Student: The target is ribonuclease VapC from Alphaproteobacteria: MYLLDTNIVSADAPAKRRVGPEAFTAWAHERSESLYLSTVTIAEIEAGIARAVRIGATTKAERLRRWLAALEHFYAERILPFGLDEARRAGAILDRARAHDPGFEDIAIAATAAVRGFTVLTANERHFAPLGVQYVNPLKQLPR

The starting nanobody, numbered sequentially along its chain, is: EVQLVESGGGLVQAGGSLRLSCVASGINYNLYFMAWYRQPPGNERDWVATINGDSTYYADSVKGRFTVSRDNAKNTLYLQMNSLEPEDTATYYCWDNYRDIWGQGTLVTVSS

The predicted pose of the binder on its target:
Amino acid sequence: MYLLDTNIVSADAPAKRRVGPEAFTAWAHERSESLYLSTVTIAEIEAGIARAVRIGATTKAERLRRWLAALEHFYAERILPFGLDEARRAGAILDRARAHDPGFEDIAIAATAAVRGFTVLTANERHFAPLGVQYVNPLKQLPR
Amino acid sequence: EVQLVESGGGLVQAGGSLRLSCVASGINYNLYFMAWYRQPPGNERDWVATINGDSTYYADSVKGRFTVSRDNAKNTLYLQMNSLEPEDTATYYCWDNYRDIWGQGTLVTVSS
Repeated sequence: MYLLDTNIVSADAPAKRRVGPEAFTAWAHERSESLYLSTVTIAEIEAGIARAVRIGATTKAERLRRWLAALEHFYAERILPFGLDEARRAGAILDRARAHDPGFEDIAIAATAAVRGFTVLTANERHFAPLGVQYVNPLKQLPR
Repeated sequence: EVQLVESGGGLVQAGGSLRLSCVASGINYNLYFMAWYRQPPGNERDWVATINGDSTYYADSVKGRFTVSRDNAKNTLYLQMNSLEPEDTATYYCWDNYRDIWGQGTLVTVSS
């Protein structure tokens, strides 16, 4: 079971990869029932849409809204909430990793995965290394 | 069954060096995605260094002083620790990301 970080879901994938977009897409299709999103990712996408509206990028905002709607439909019940159990775990991670100054969005995603025993899929390995959760970069090597 | 066994800890003066070893037993694998953590006395485990394939990542507090490496022929993960400081005093653990298994730890004490 895998929880996707926002950068894996978003159109702004990292430039450095060993796994091409087509191979990742095929892998994701095969394992669609094992792939989960966080409501934190939804919030990050909504913030991007709000910014696009604010700066007058109307065509971009409309494309992002349609994309988000399709994403919500595809994942449906596999979009995991950030509830009380996740919040308690996030507090523990925040304190344990405080020396590494982690971003709260990464902590919240790590906590959501940790509560459920999921592995995080992320291109930002440096961000997750200090958080004490299992993670893989599917753009370097697809999970089996 | 895979086990991780750390060794190489001990008492060392500030400014000294130690090399820690983590030997994987029970199977022949390349130790592709491994990390070192440390637990200072009275504190929780804290991340030190990660090796994932050809990539390495370090906590800011050890960057430039510590080097993580592996020797797949010996099924061994290493942590070379140079310019040791009293703040480096801790029990050091290796961790296998894919299997989510930990070693038993090896104690490093750095005296001033």

Tutor: Every structure and effect on binding here is a model's prediction, presumably a reasonable guess, but not a measurement.

Student: What does mutating the binder's Tyr98 to Met, in CDR3, do?

Tutor: The design ranks worse. Tyr98 makes a backbone hydrogen bond to target Gln134 and rests against target Val136. Met keeps the bond but loses the packing, which may explain the drop. The starting design remains our template, the best so far.

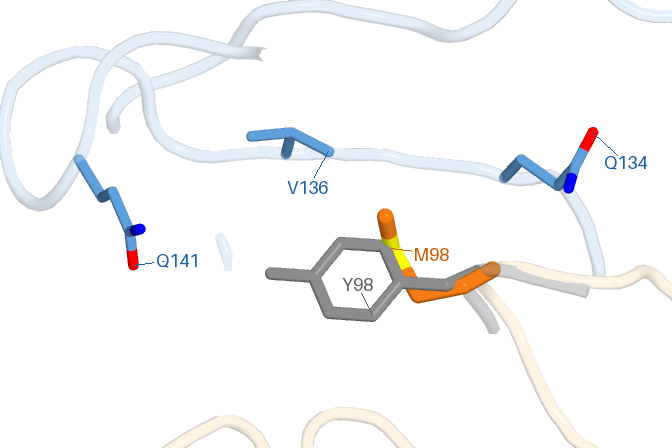
Tyr98 to Met, with the old side chain gray, the new one orange, and target Gln134, Val136 and Gln141 blue. Throughout, dashed lines are the polar contacts of just the one model drawn; the description keeps to bonds found in a majority of the models.

Student: And Tyr57 to Ser, in CDR2?

Tutor: The predicted effect is strongly negative. Tyr57 lies against target Glu125 and Arg126, whereas with Ser the model cannot place the binder confidently. Ser is probably too small to cover those long side chains as a ring does.

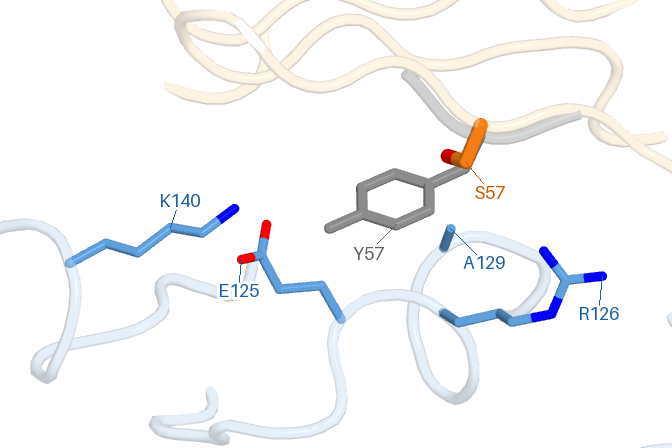
Tyr57 to Ser, overlaid on the template's pose, with target Glu125, Arg126, Ala129 and Lys140.

Student: What about Phe33 to Leu, in CDR1?

Tutor: It ranks better and becomes the template. Both side chains pack against target Tyr135. Elsewhere, binder Tyr37 and Tyr98 lose their packing on target Gly132 and Val136, respectively. The smaller Leu may fit more comfortably, but the contacts don't explain the gain.

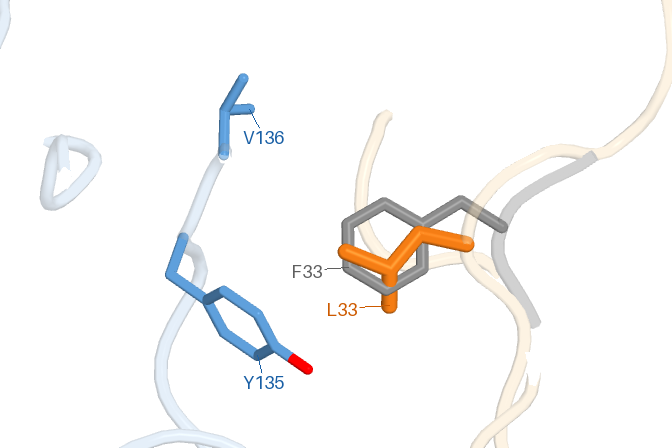
Phe33 to Leu, beside target Tyr135 and Val136.

Student: How does Tyr98 to Gln fare on this template?

Tutor: It ranks far worse. Here Tyr98 only grazes target Gln134 and Arg144, and Gln grazes just Gln134. The cost seems to lie elsewhere: binder Tyr37 and Asn97 lose their respective hydrogen bonds to target Gly132 and Gln134, and binder Trp95 comes off target Val133.

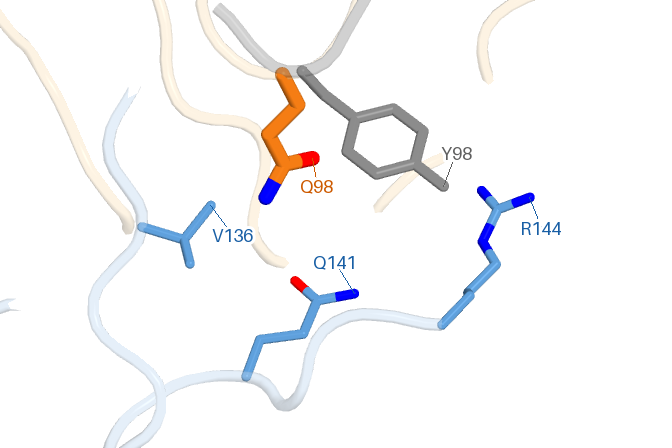
Tyr98 to Gln, with target Val136, Gln141 and Arg144.

Student: What happens next door, with Asn97 to Tyr?

Tutor: That is computed to be very unfavorable. Asn97 makes a backbone hydrogen bond to target Gln134, while Tyr gives no reliable pose. A bulky ring may keep the chains from approaching closely enough to bond.

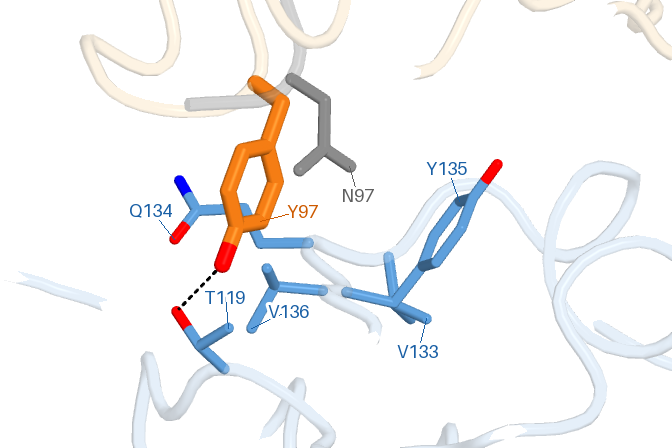
Asn97 to Tyr, with target Thr119 and Val133 through Val136.

Student: And Asn97 to Arg?

Tutor: By the model, this design is much less likely to bind. The arrangement with the bond to target Gln134 again gives way to an uncertain one. Arg is flexible but also large, so both results suggest limited room. Asn97 stays.

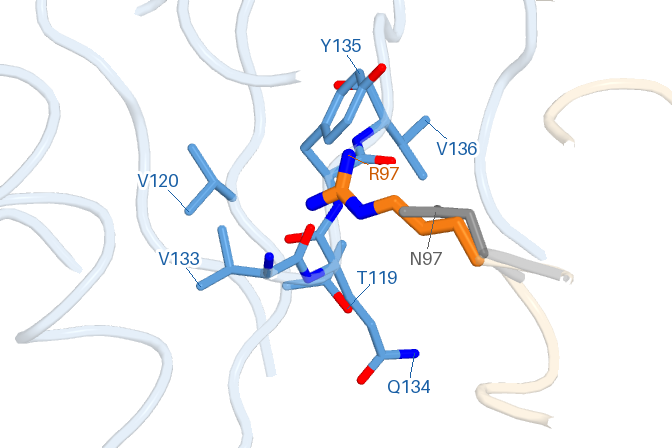
Asn97 to Arg, overlaid on the template's pose, with target Thr119, Val120 and Val133 through Val136.

Student: What does Ser55 to Gly do in CDR2?

Tutor: It ranks far worse. Ser55 hydrogen-bonds to target Lys140, and with Gly the binder's placement is unsettled. Losing the hydroxyl could be responsible, as could a looser loop.

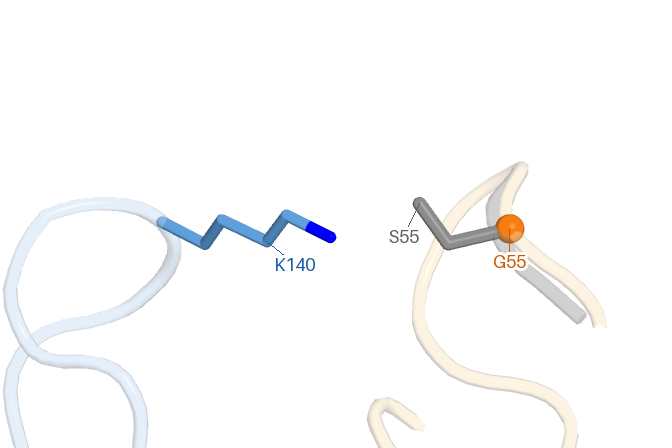
Ser55 to Gly, overlaid on the template's pose, with target Lys140.

Student: How about Trp95 to Tyr, in CDR3?

Tutor: The predicted effect is large and negative. Trp95 sits against target Val133, but Tyr yields no dependable complex. This nonpolar contact may need the broader double ring of Trp.

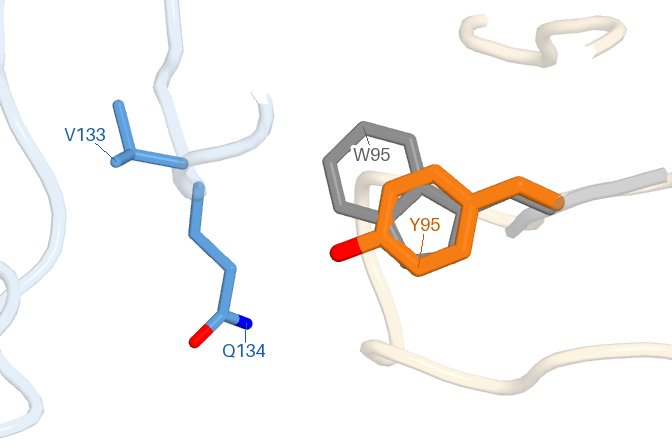
Trp95 to Tyr, overlaid on the template's pose, with target Val133 and Gln134.

Student: And Tyr29 to Arg, in CDR1?

Tutor: It is computed to be highly unfavorable. Tyr29 has no consistent contact with the target, yet with Arg the model loses confidence in the pose. The contacts don't account for this; perhaps Tyr supports the loop's shape.

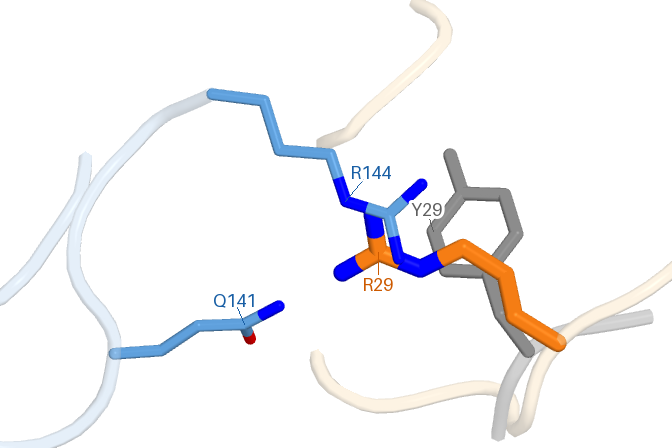
Tyr29 to Arg, overlaid on the template's pose, with target Gln141 and Arg144.

Student: What comes of Thr50 to Ile, in CDR2?

Tutor: The design ranks far worse. Thr50 just brushes target Ala129 and Tyr135, and the Ile version finds no convincing placement. Ile adds bulk and removes a hydroxyl, and either might matter.

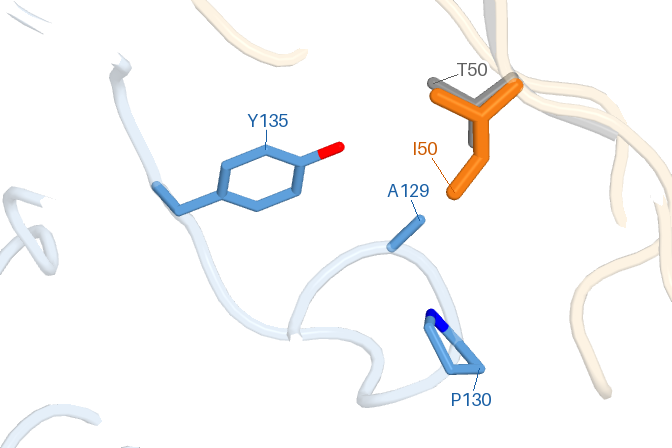
Thr50 to Ile, overlaid on the template's pose, with target Ala129, Pro130 and Tyr135.

Student: And Asn52 to His, in the same loop?

Tutor: This design is more likely to bind, by the model. Asn52 hydrogen-bonds to target Glu125, whereas His packs against target Glu125, Tyr135, Val136 and Asn137. Binder Thr50 also settles onto target Ala129, and binder Tyr57 gains a hydrogen bond to Glu125. A polar ring plausibly fills this partly polar patch better. His52 joins Leu33 in the template.

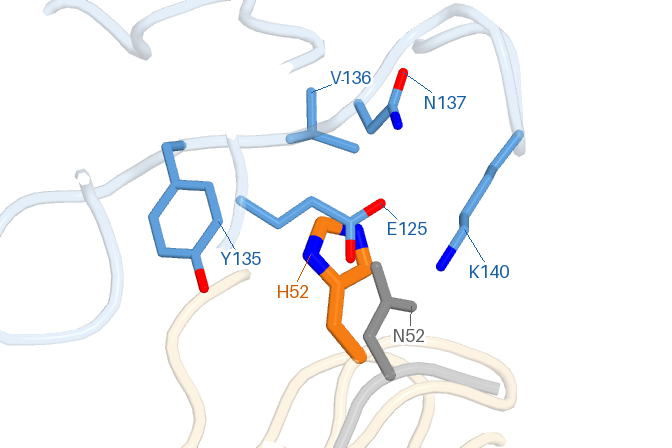
Asn52 to His, with target Glu125, Tyr135, Val136, Asn137 and Lys140.

Student: What does Tyr98 to Gln do on the current template?

Tutor: Now the predicted effect is positive, and Gln98 is carried forward. Tyr and Gln both make the backbone hydrogen bond to target Gln134, so the contacts offer no clear reason. The same mutation ranks far worse with Asn52 in place of His52, which suggests that its value depends on how the rest of the binder sits.

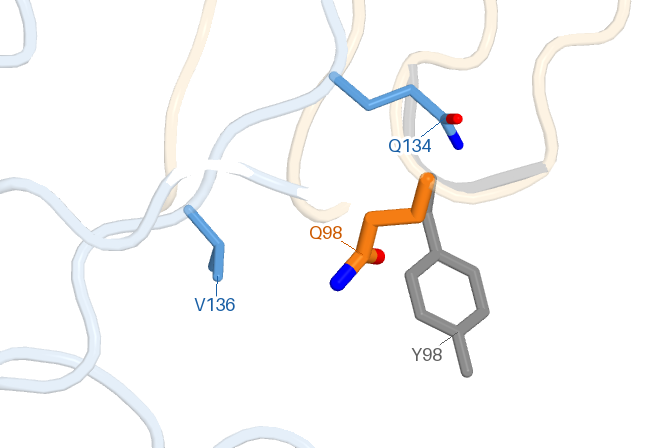
Tyr98 to Gln, beside target Gln134 and Val136.

Student: What about Asp100 to Glu, in CDR3?

Tutor: It ranks worse. Asp100 packs against target Gln134, while the longer Glu forms a salt bridge with target Arg89, and the binder shifts. Its Tyr37 gains contacts with target Arg96 and Pro130, and its Glu44 with target Arg98. However, binder Asp46 loses its hydrogen bond to target His100, and binder Tyr32 and His52 stop packing on target Gln141 and Glu125, respectively. Those losses apparently outweigh the gains, so Asp100 stays.

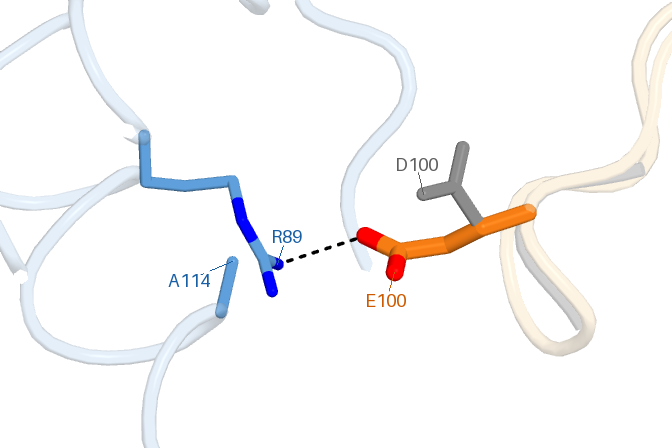
Asp100 to Glu, with the old binder overlaid on the new pose, beside target Arg89 and Ala114.

Student: How does Leu33 to Asn compare?

Tutor: The predicted effect is roughly neutral, and the template keeps Leu. Packing on target Tyr135 is exchanged for a hydrogen bond to its backbone, while binder His52 loses a backbone hydrogen bond to target Lys140. The changes seem to cancel out.

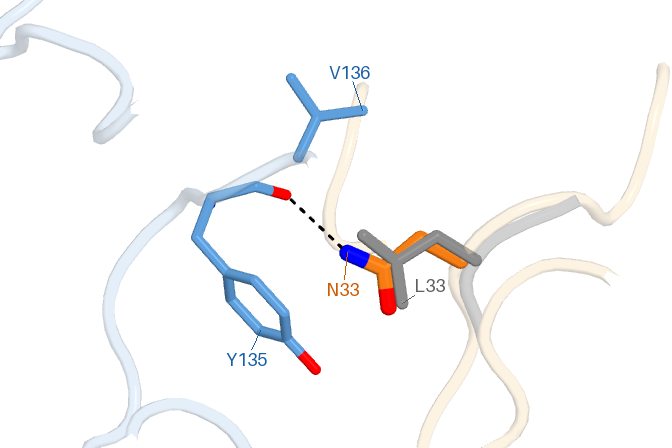
Leu33 to Asn, beside target Tyr135 and Val136.

Student: And Ala59 to Thr, in CDR2?

Tutor: That is computed to be strongly unfavorable. Ala59 makes only glancing contact with target His100, and Thr leaves the pose in doubt. There may be no room for a branched side chain.

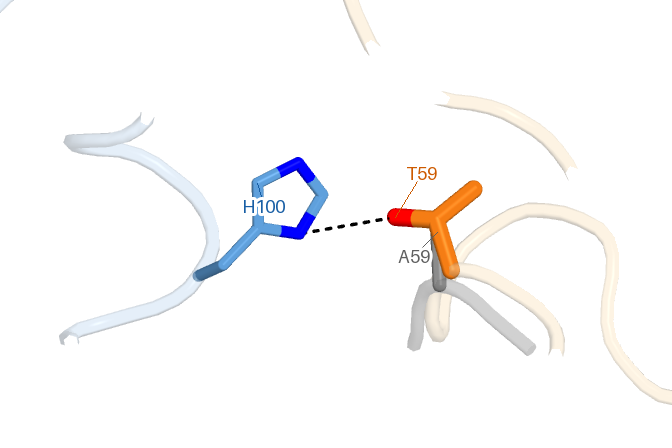
Ala59 to Thr, with target His100.

Student: Which design is best overall?

Tutor: The one combining Phe33 to Leu, Asn52 to His and Tyr98 to Gln. It ranks far better than the start and has a confidently predicted interface: EVQLVESGGGLVQAGGSLRLSCVASGINYNLYLMAWYRQPPGNERDWVATIHGDSTYYADSVKGRFTVSRDNAKNTLYLQMNSLEPEDTATYYCWDNQRDIWGQGTLVTVSS

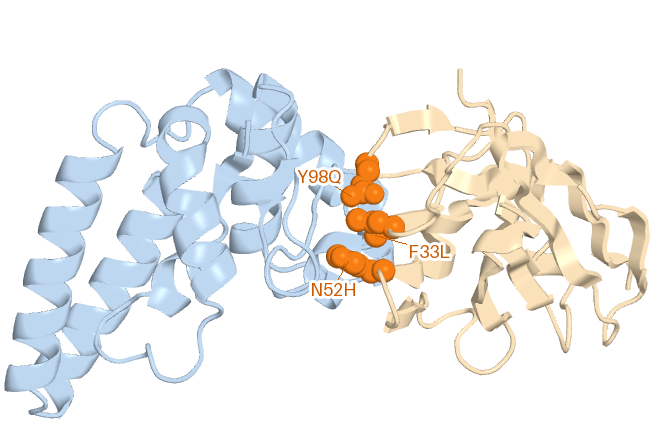
The whole final complex, with the target pale blue, the binder pale orange, and the mutated Leu33, His52 and Gln98 as orange spheres.

Student: So what does this target want from a binder?

Tutor: The predictions favor a close fit along the target loop from Gly132 to Asn137. On the binder, that means a broad Trp95 against Gly132 and Val133, a compact Asn97 hydrogen-bonding along the loop, and a short Asp100 against Gln134. Binder position 33 meets target Tyr135 about equally well with Leu or Asn. Gln98 bonds to target Gln134 through the backbone, but is favored only in the design carrying His52.

In CDR2, they favor a polar ring, His52, across target Glu125 and Tyr135 through Asn137, an aromatic Tyr57 over target Glu125 and Arg126, and Ser55 bonding to target Lys140. In the framework, Trp47 covers target His100, Ala129 and Pro130, while Tyr37 and Asp46 add hydrogen bonds, though no mutation tests these.

The predictions argue against enlarging binder positions 50, 59, 97 and 100, shrinking 55, 57 and 95, or putting Arg at 29. They also suggest that a residue with little target contact is not necessarily free to change, and that a new salt bridge may not repay the contacts it displaces.